# Editing a minibinder against a SCO family protein

The site considered here, on a SCO family protein from Burkholderiales, poses a problem of mixed chemistry. The target presents nonpolar side chains such as proline, valine and phenylalanine alongside histidines, glutamates and arginines. A binder must cover the greasy surface without stranding the polar groups around it.

Target sequence: MPDLHLVRSDGSRTAFPQALDDGRPVALNFIYTSCTAICPVLSHSFAEFQRRLGPDRERVHMVSISIDPEQDTPRRLAEYAAHFEPGPQWEFYTGSAEASASLQRAFQAWFGGKMHHRPVTFLRAAPGQPWVRLEGFITPDELLVEYRRLVVPR

Starting binder, 63 residues: QNEQEIPESRLARIWLMATGREGLPKVGDIIEWINSRTGKVVFTFLVLRDPKTKRFRLRLSWP

This is the structural model for those sequences.
Amino acid sequence: MPDLHLVRSDGSRTAFPQALDDGRPVALNFIYTSCTAICPVLSHSFAEFQRRLGPDRERVHMVSISIDPEQDTPRRLAEYAAHFEPGPQWEFYTGSAEASASLQRAFQAWFGGKMHHRPVTFLRAAPGQPWVRLEGFITPDELLVEYRRLVVPR
Amino acid sequence: QNEQEIPESRLARIWLMATGREGLPKVGDIIEWINSRTGKVVFTFLVLRDPKTKRFRLRLSWP
């Protein structure tokens, strides 16, 4: 993954992929704030996943990255996020068009533009571990099962 | 407006996620997405269909 700079919804400048490597498992998706059908469902699943974790949510680093940085200012992203009551472990990022494109390429999540966005979710157990790609709309319970498979030994 | 076309396979998935029901919603149905802690609606989809193309559309609303 190339070294990039993104902007968190609070306006903080952040280095990627380094921000993902705080030692926690990561749950990551791609969204944009003007997305009408796909992104609210993806974000709702993250919100309900967070609720199912309760206090344990602090053990997972949740990340949503905008694929429409020209429209998704940090403020617009914060307004979108507020619908879902994110805890401090769930961070929302925007950036430049170049940074966004690089991340989409790195995750093989480019679908021909924002109007062709497809539901996909990524999980990683720890820094240096492989990403697990989950295709389609995933329920909060399904996401919780997949998360626990990664972070809890059998 | 906050409307987007949706393929039937995705609509069926959304319907199952939100309601537990197999199949497709009917045109005019409202699909509610609920905050499980508060019981309040976070957003809704209104199910529409383009009369010419016969394709489904969803209209997003935030309460």

All structures and binding outcomes below are computed, not measured. Each round edits the best design so far, called the incumbent, and is judged against it.

## Q4D+R13Y+F43L

Binder Q4 rests on target T36 and A37, hydrogen-bonding to the latter's backbone. R13 packs and hydrogen-bonds with target F137 and forms a salt bridge with E142, while F43 lies against target P40, H44 and F84.

The Q4D+R13Y+F43L variant is dropped, with far worse predicted binding. It yields no reliable complex, so the damage cannot be traced to one edit.

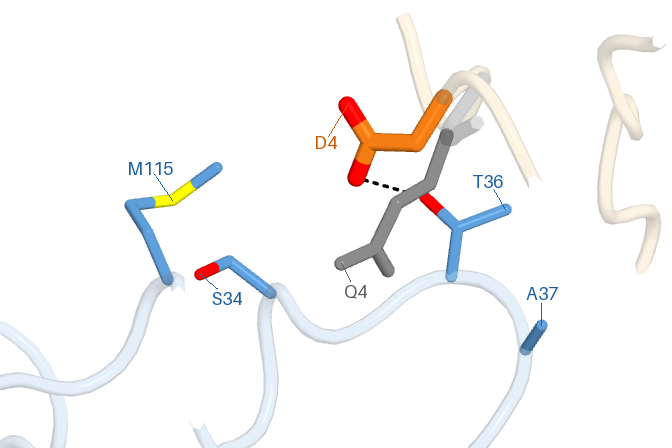
Q4D beside target T36 and A37, with the old side chain gray, the new one orange and target residues blue. Dashes in these pictures mark polar contacts in a single prediction; the text counts only contacts that most of the models share.

## S36V+F43M+L60E

Binder S36 hydrogen-bonds to target E48, L60 sits on target T36 and P40, and F43 covers target P40, H44 and F84.

The binder is changed by all three edits, and a large predicted impairment follows. The model cannot place the variant with confidence. Losing a hydroxyl and a ring while putting a charge against proline could each contribute.

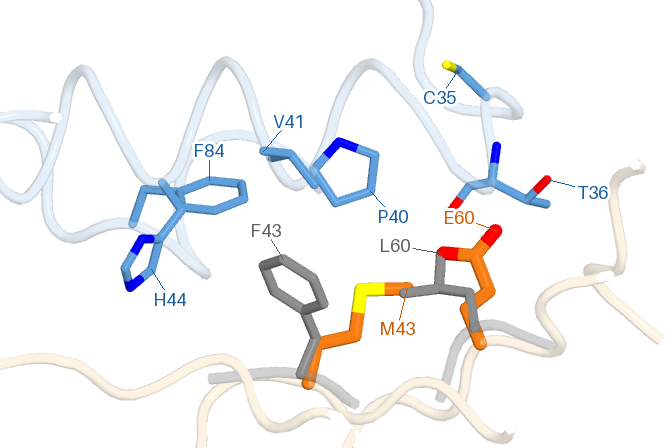
F43M and L60E near target T36, P40, H44 and F84, with the variant laid onto the earlier pose.

## F43L

Here only the binder's phenylalanine against target P40, H44 and F84 is replaced.

Introducing F43L lowers predicted binding. Leucine still meets P40 and F84 but loses H44, suggesting that this position needs the reach and flat face of a ring as well as hydrophobicity.

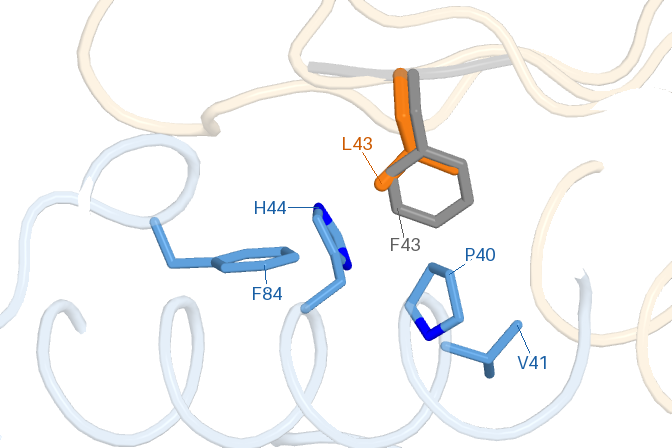
F43L among target P40, V41, H44 and F84.

## R13K+R37F+F43Y

Binder R13 engages target F137 and E142, and F43 contacts target P40, H44 and F84. Binder R37 pairs with target E85, although it lies near the like charge of target R51.

This variant is predicted to bind worse and is set aside. K13 retains only packing on F137, and F37 leans on R51 without a salt bridge. Y43 keeps its packing and adds hydrogen bonds to the backbone of target P40 and V41. Two lost ion pairs may explain the decline, but the edits are not separated.

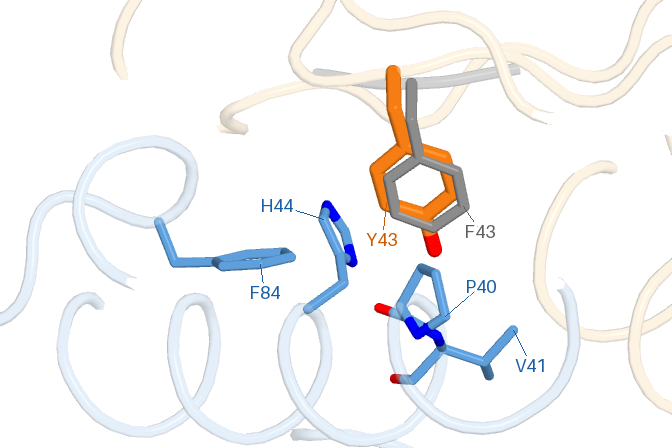
F43Y among target P40, V41, H44 and F84.

## E3K+W33E+F45E

Binder E3 only grazes target T36. W33 covers target V41 and H44, and F45 covers target A37 and V41.

What follows from these edits is a severe impairment of predicted binding, with no trustworthy pose. A likely cause is that two carboxylates, which are costly to strip of water, replace the rings around V41.

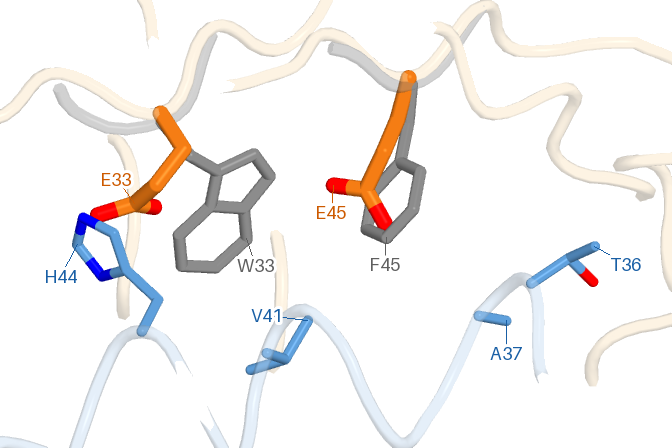
W33E and F45E near target A37, V41 and H44, with the variant laid onto the earlier pose.

## W62Y

Binder W62, in a loop near the chain's end, lies against target Y80, H83 and F84.

Introducing W62Y leaves predicted binding about the same, and the incumbent stays. Tyrosine keeps only H83, so the indole's broader coverage appears to add little.

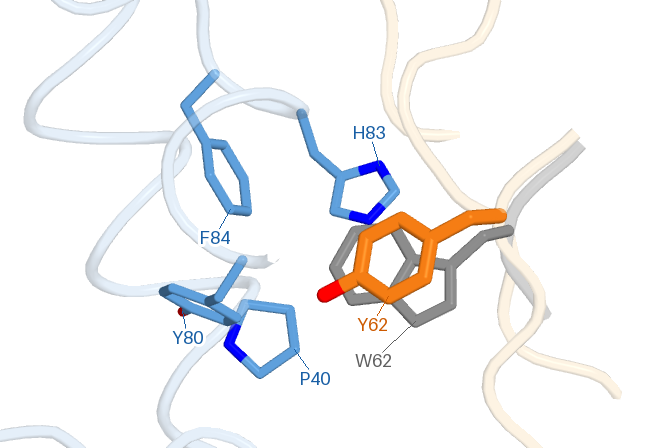
W62Y near target Y80, H83 and F84.

## R13N+M17N+R37K

On the binder's helix, R13 engages target F137 and E142, and M17 packs against target V41, F137 and T139. Binder R37 pairs with target E85.

The variant is predicted to bind far worse and is discarded. No dependable pose emerges. Lysine preserves the charge at 37, whereas the short, polar asparagines probably cannot replace the helix's long side chains.

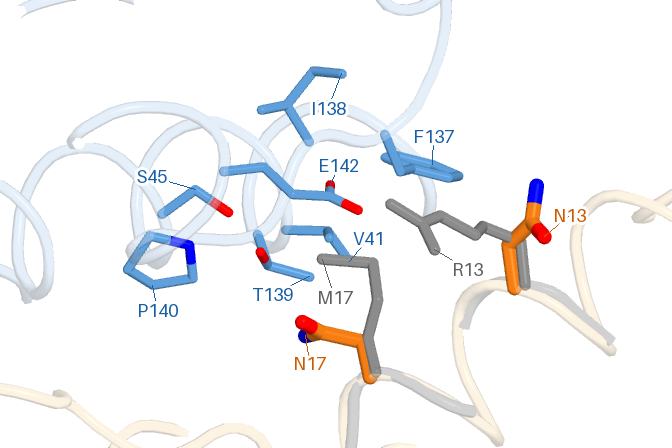
M17N and R13N near target V41, F137, T139 and E142, with the variant laid onto the earlier pose.

## Q4E+I14M+W33L

Binder Q4 contacts target T36 and A37. I14 lies between target V41 and F137, and W33 covers target V41 and H44.

These edits bring a predicted enhancement, and the variant becomes the incumbent. E4 and M14 keep their predecessors' partners, while L33 retains only H44. Binder R10 gains target P119, but M17 loses target F137 and I34 loses its backbone hydrogen bond to target H44. Flexible methionine may fit better than branched isoleucine, though the contacts do not explain the gain or assign it to one edit.

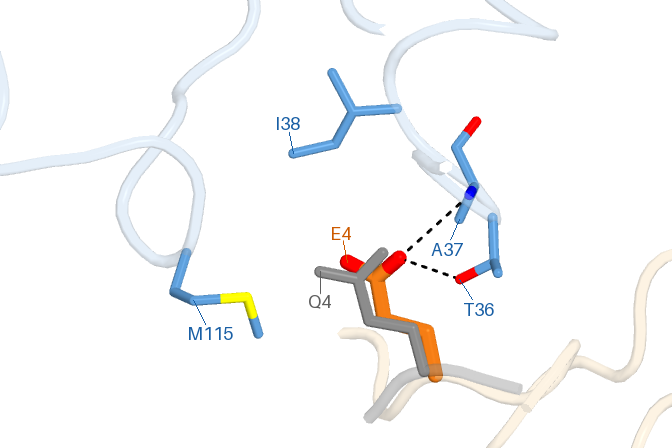
Q4E beside target T36, A37 and I38.

## R10Y

Binder R10 packs against target P119 and F137, with its positive charge close to target R118.

Introducing R10Y raises predicted binding, and the edit is carried forward. Tyrosine keeps both packing partners and adds target I38, while binder M14 gains target A37 and F43 gains target V41. A neutral ring probably helps both by removing repulsion and by covering more nonpolar surface.

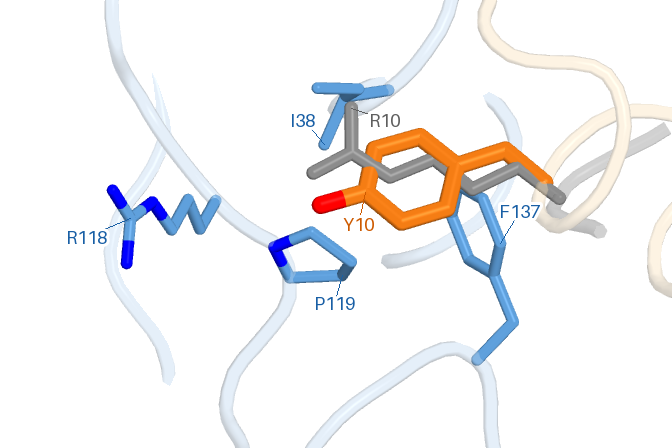
R10Y among target I38, R118, P119 and F137.

## L33F

Binder L33, on the second strand, touches only target H44.

The L33F variant shows no real predicted gain or loss and is not kept. The ring reaches target V41 as well, and binder M17 regains target F137, but V42 loses target H83. These changes may roughly cancel.

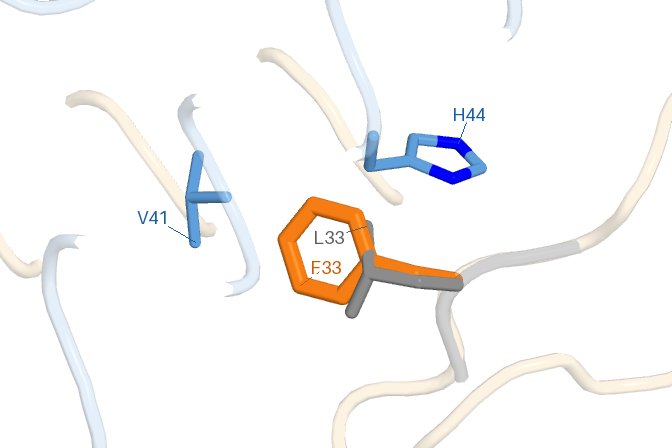
L33F against target V41 and H44.

## E4Q+S9D+L33F

Binder E4 hydrogen-bonds to target T36 and to the backbone of T36 and A37, and also packs on A37. Binder S9 has no lasting target contact, and L33 touches target H44.

The result is enhanced predicted binding, and all three edits enter the incumbent. Q4 keeps the hydrogen bonds, F33 spans V41 and H44, and D9 has no steady partner. Binder M17 recovers target F137, and I34 its backbone bond to H44. Since L33F alone was neutral, the gain seems to need at least one other edit. A neutral amide may suit the target backbone, or aspartate may stabilize the start of the binder's helix.

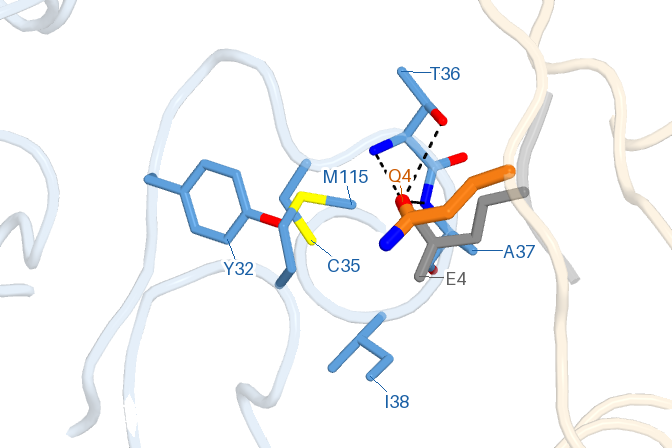
E4Q beside target C35, T36 and A37.

## F43Y

In the incumbent, binder F43 contacts target P40, V41, H44 and F84.

Introducing F43Y weakens predicted binding. Tyrosine hydrogen-bonds to the backbone of P40 and V41, but packing on V41 disappears for both it and binder F33, and W62 loses P40. The new bonds apparently do not repay the cost of burying a hydroxyl and disturbing the neighbours.

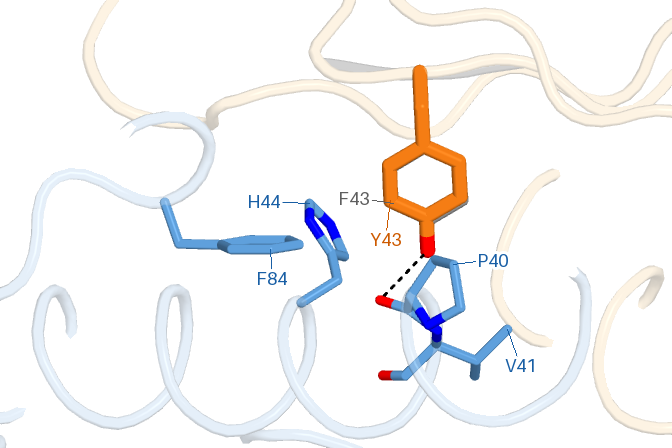
F43Y among target P40, V41, H44 and F84.

## Q4A+F33P+N35R

Binder Q4 hydrogen-bonds to target T36 and A37, and F33 covers target V41 and H44. Binder N35 hydrogen-bonds to target R51 and E85 and packs on R51.

The variant is dropped for worse predicted binding. A4 merely rests on T36, P33 keeps only V41, and R35 just brushes target E48 and R52. Binder I34 gains packing on V41, H44 and target S45, but M14 and M17 lose V41, and S36 loses its backbone bond to E48. Lost hydrogen bonds and a proline within a strand are both plausible causes.

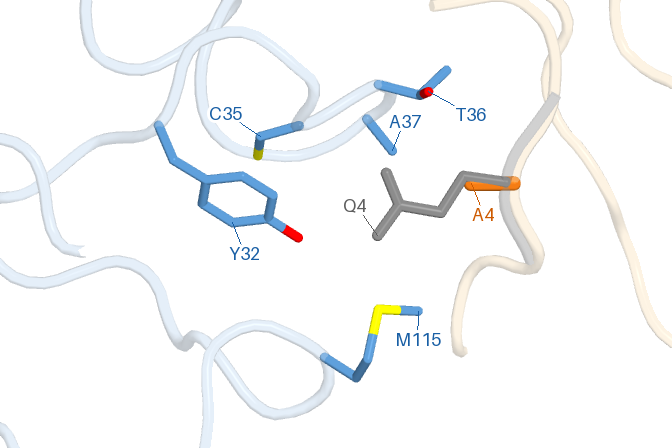
Q4A beside target C35, T36 and A37.

## F45Q

Binder F45, on the third strand, covers target A37 and V41.

With this edit, predicted binding is impaired. Glutamine exchanges both contacts for a hydrogen bond to the backbone of target T36. Binder Q4 loses a bond to T36 and W62 loses target Y80, although Q4, I6 and Y10 gain packing elsewhere. The alanine and valine evidently favor a nonpolar cover.

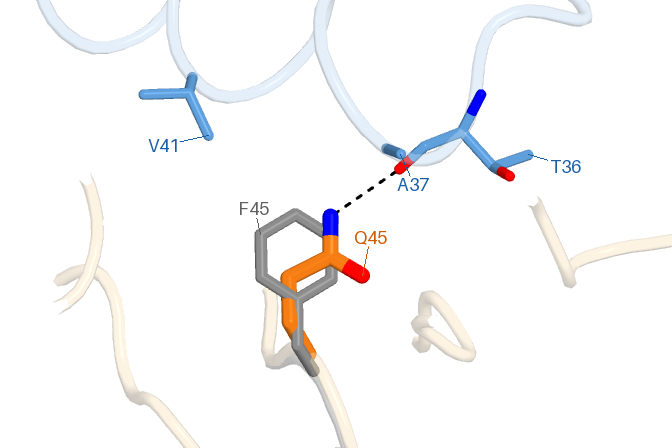
F45Q near target T36, A37 and V41.

## I6D+I34T+F43E

Binder I6 skims target A37 and I38, and I34 bonds to target H44 through its backbone. F43 sits among target P40, V41, H44 and F84.

Introducing these edits sharply lowers predicted binding and leaves no credible pose. Glutamate in the largely nonpolar pocket is the leading suspect, since even milder replacements of F43 fared poorly, but it is not tested alone.

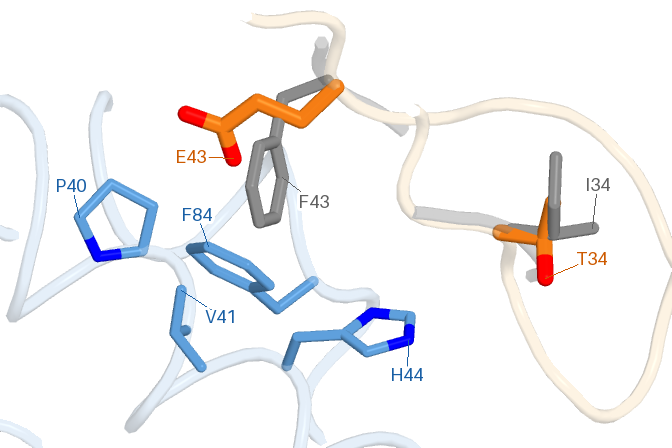
F43E and I34T near target P40, V41, H44 and F84, with the variant laid onto the earlier pose.

## N2H+I34N+S36R

Binder N2 is in marginal contact with target T36. I34 makes its backbone bond to target H44, and S36 bonds to target E48 through both backbone and side chain.

This variant is rejected, with far worse predicted binding. H2 remains marginal and both backbone bonds survive, but R36 packs on E48 without forming a salt bridge. Binder N35 and R37 both lose target E85, and R37 now lies against target R51. Bulk and added positive charge may disrupt this loop, though I34N could also contribute.

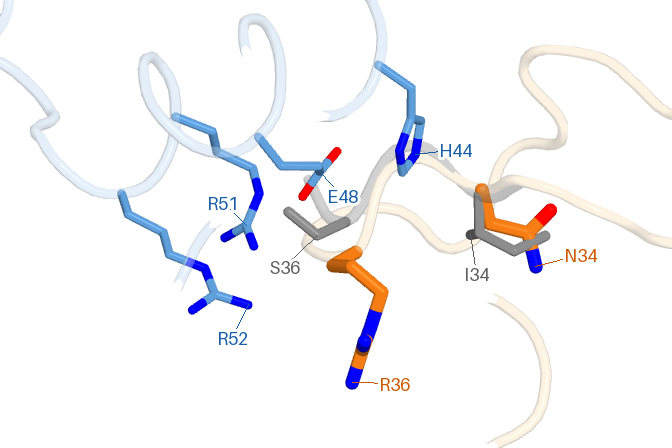
S36R and I34N near target H44, E48, R51 and R52.

## E3D+R13K+R37Y

Binder E3 grazes target T36, R13 engages target F137 and E142, and R37 pairs with target E85 near R51.

Impairment is the predicted consequence. D3 remains peripheral, and K13 keeps its packing and salt bridge but loses the hydrogen bond to the F137 backbone. Y37 packs on R51 and bonds to its backbone, giving up E85. Both arginines may be useful, but neither is replaced alone.

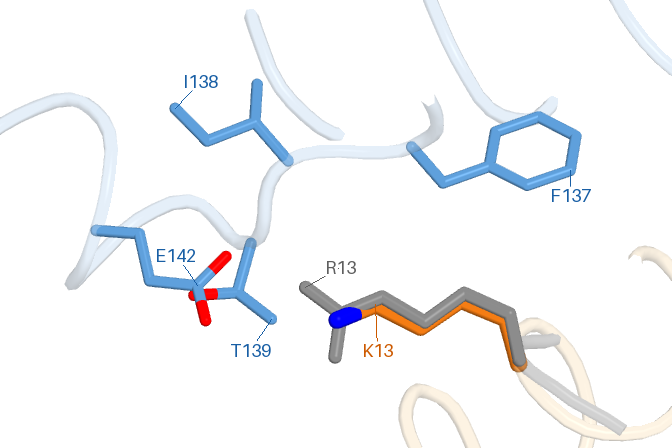
R13K near target F137, T139 and E142.

## Q4E+Y10E+A12R

Binder Q4 hydrogen-bonds to target T36 and A37, Y10 packs against target I38, P119 and F137, and A12 has no steady target partner.

Introducing these edits greatly lowers predicted binding. E4 keeps the hydrogen bonds, and R12 makes no lasting contact. E10 forms a salt bridge with target R118 but loses I38, and binder I34 loses its bond to target H44. Glutamate at 4 appeared in an earlier incumbent, so suspicion falls mainly on position 10, where an ion pair may be a poor substitute for a ring.

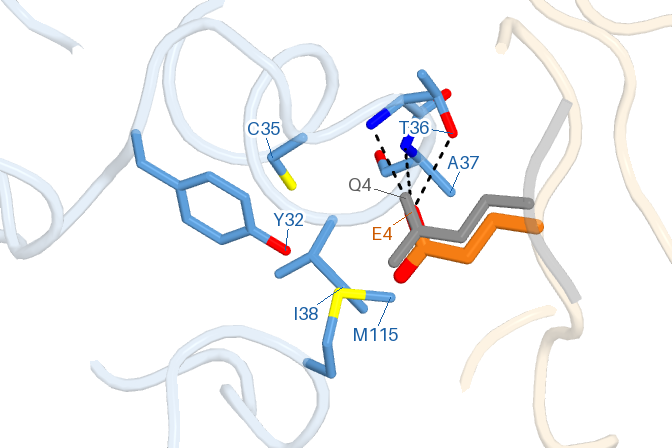
Q4E beside target C35, T36 and A37.

## The final design and what the target favors

The best design is the incumbent established by E4Q+S9D+L33F. It differs from the start by S9D+R10Y+I14M+W33F, has a confidently modelled interface, and is predicted to bind far better.

Final sequence: QNEQEIPEDYLARMWLMATGREGLPKVGDIIEFINSRTGKVVFTFLVLRDPKTKRFRLRLSWP

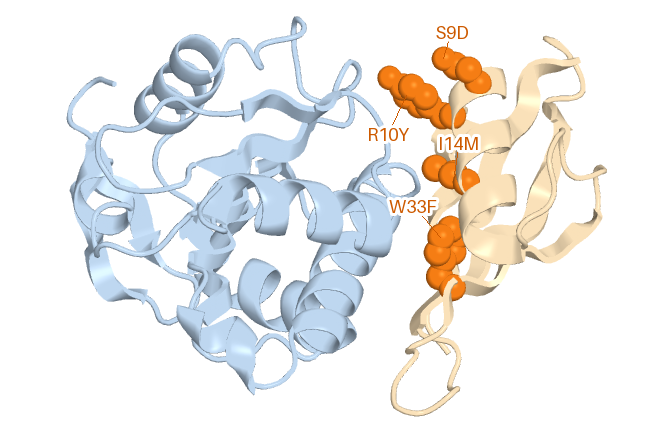
The final complex, with the target pale blue, the binder pale orange and side chains that differ from the start as orange spheres.

The predictions favor nonpolar cover over target A37, P40, V41 and F137. Single edits give the firmest evidence: phenylalanine at binder 43 outperforms leucine and tyrosine, phenylalanine at 45 outperforms glutamine, and tyrosine at 10 outperforms arginine. Binder M14, M17 and L60 complete this surface. Position 33 accepts leucine or phenylalanine, and 62 accepts tryptophan or tyrosine.

Around that surface, the predictions favor keeping binder Q4 against the backbone of target T36 and A37, and R13 against F137 and E142. They also favor the loop of N35, S36 and R37 that bonds to target E48, R51 and E85. These preferences rest on combined edits and are less certain. The changes to avoid are charges or short polar groups on the nonpolar face, bulk at binder 36, and new hydrogen bonds or salt bridges obtained at the expense of packing.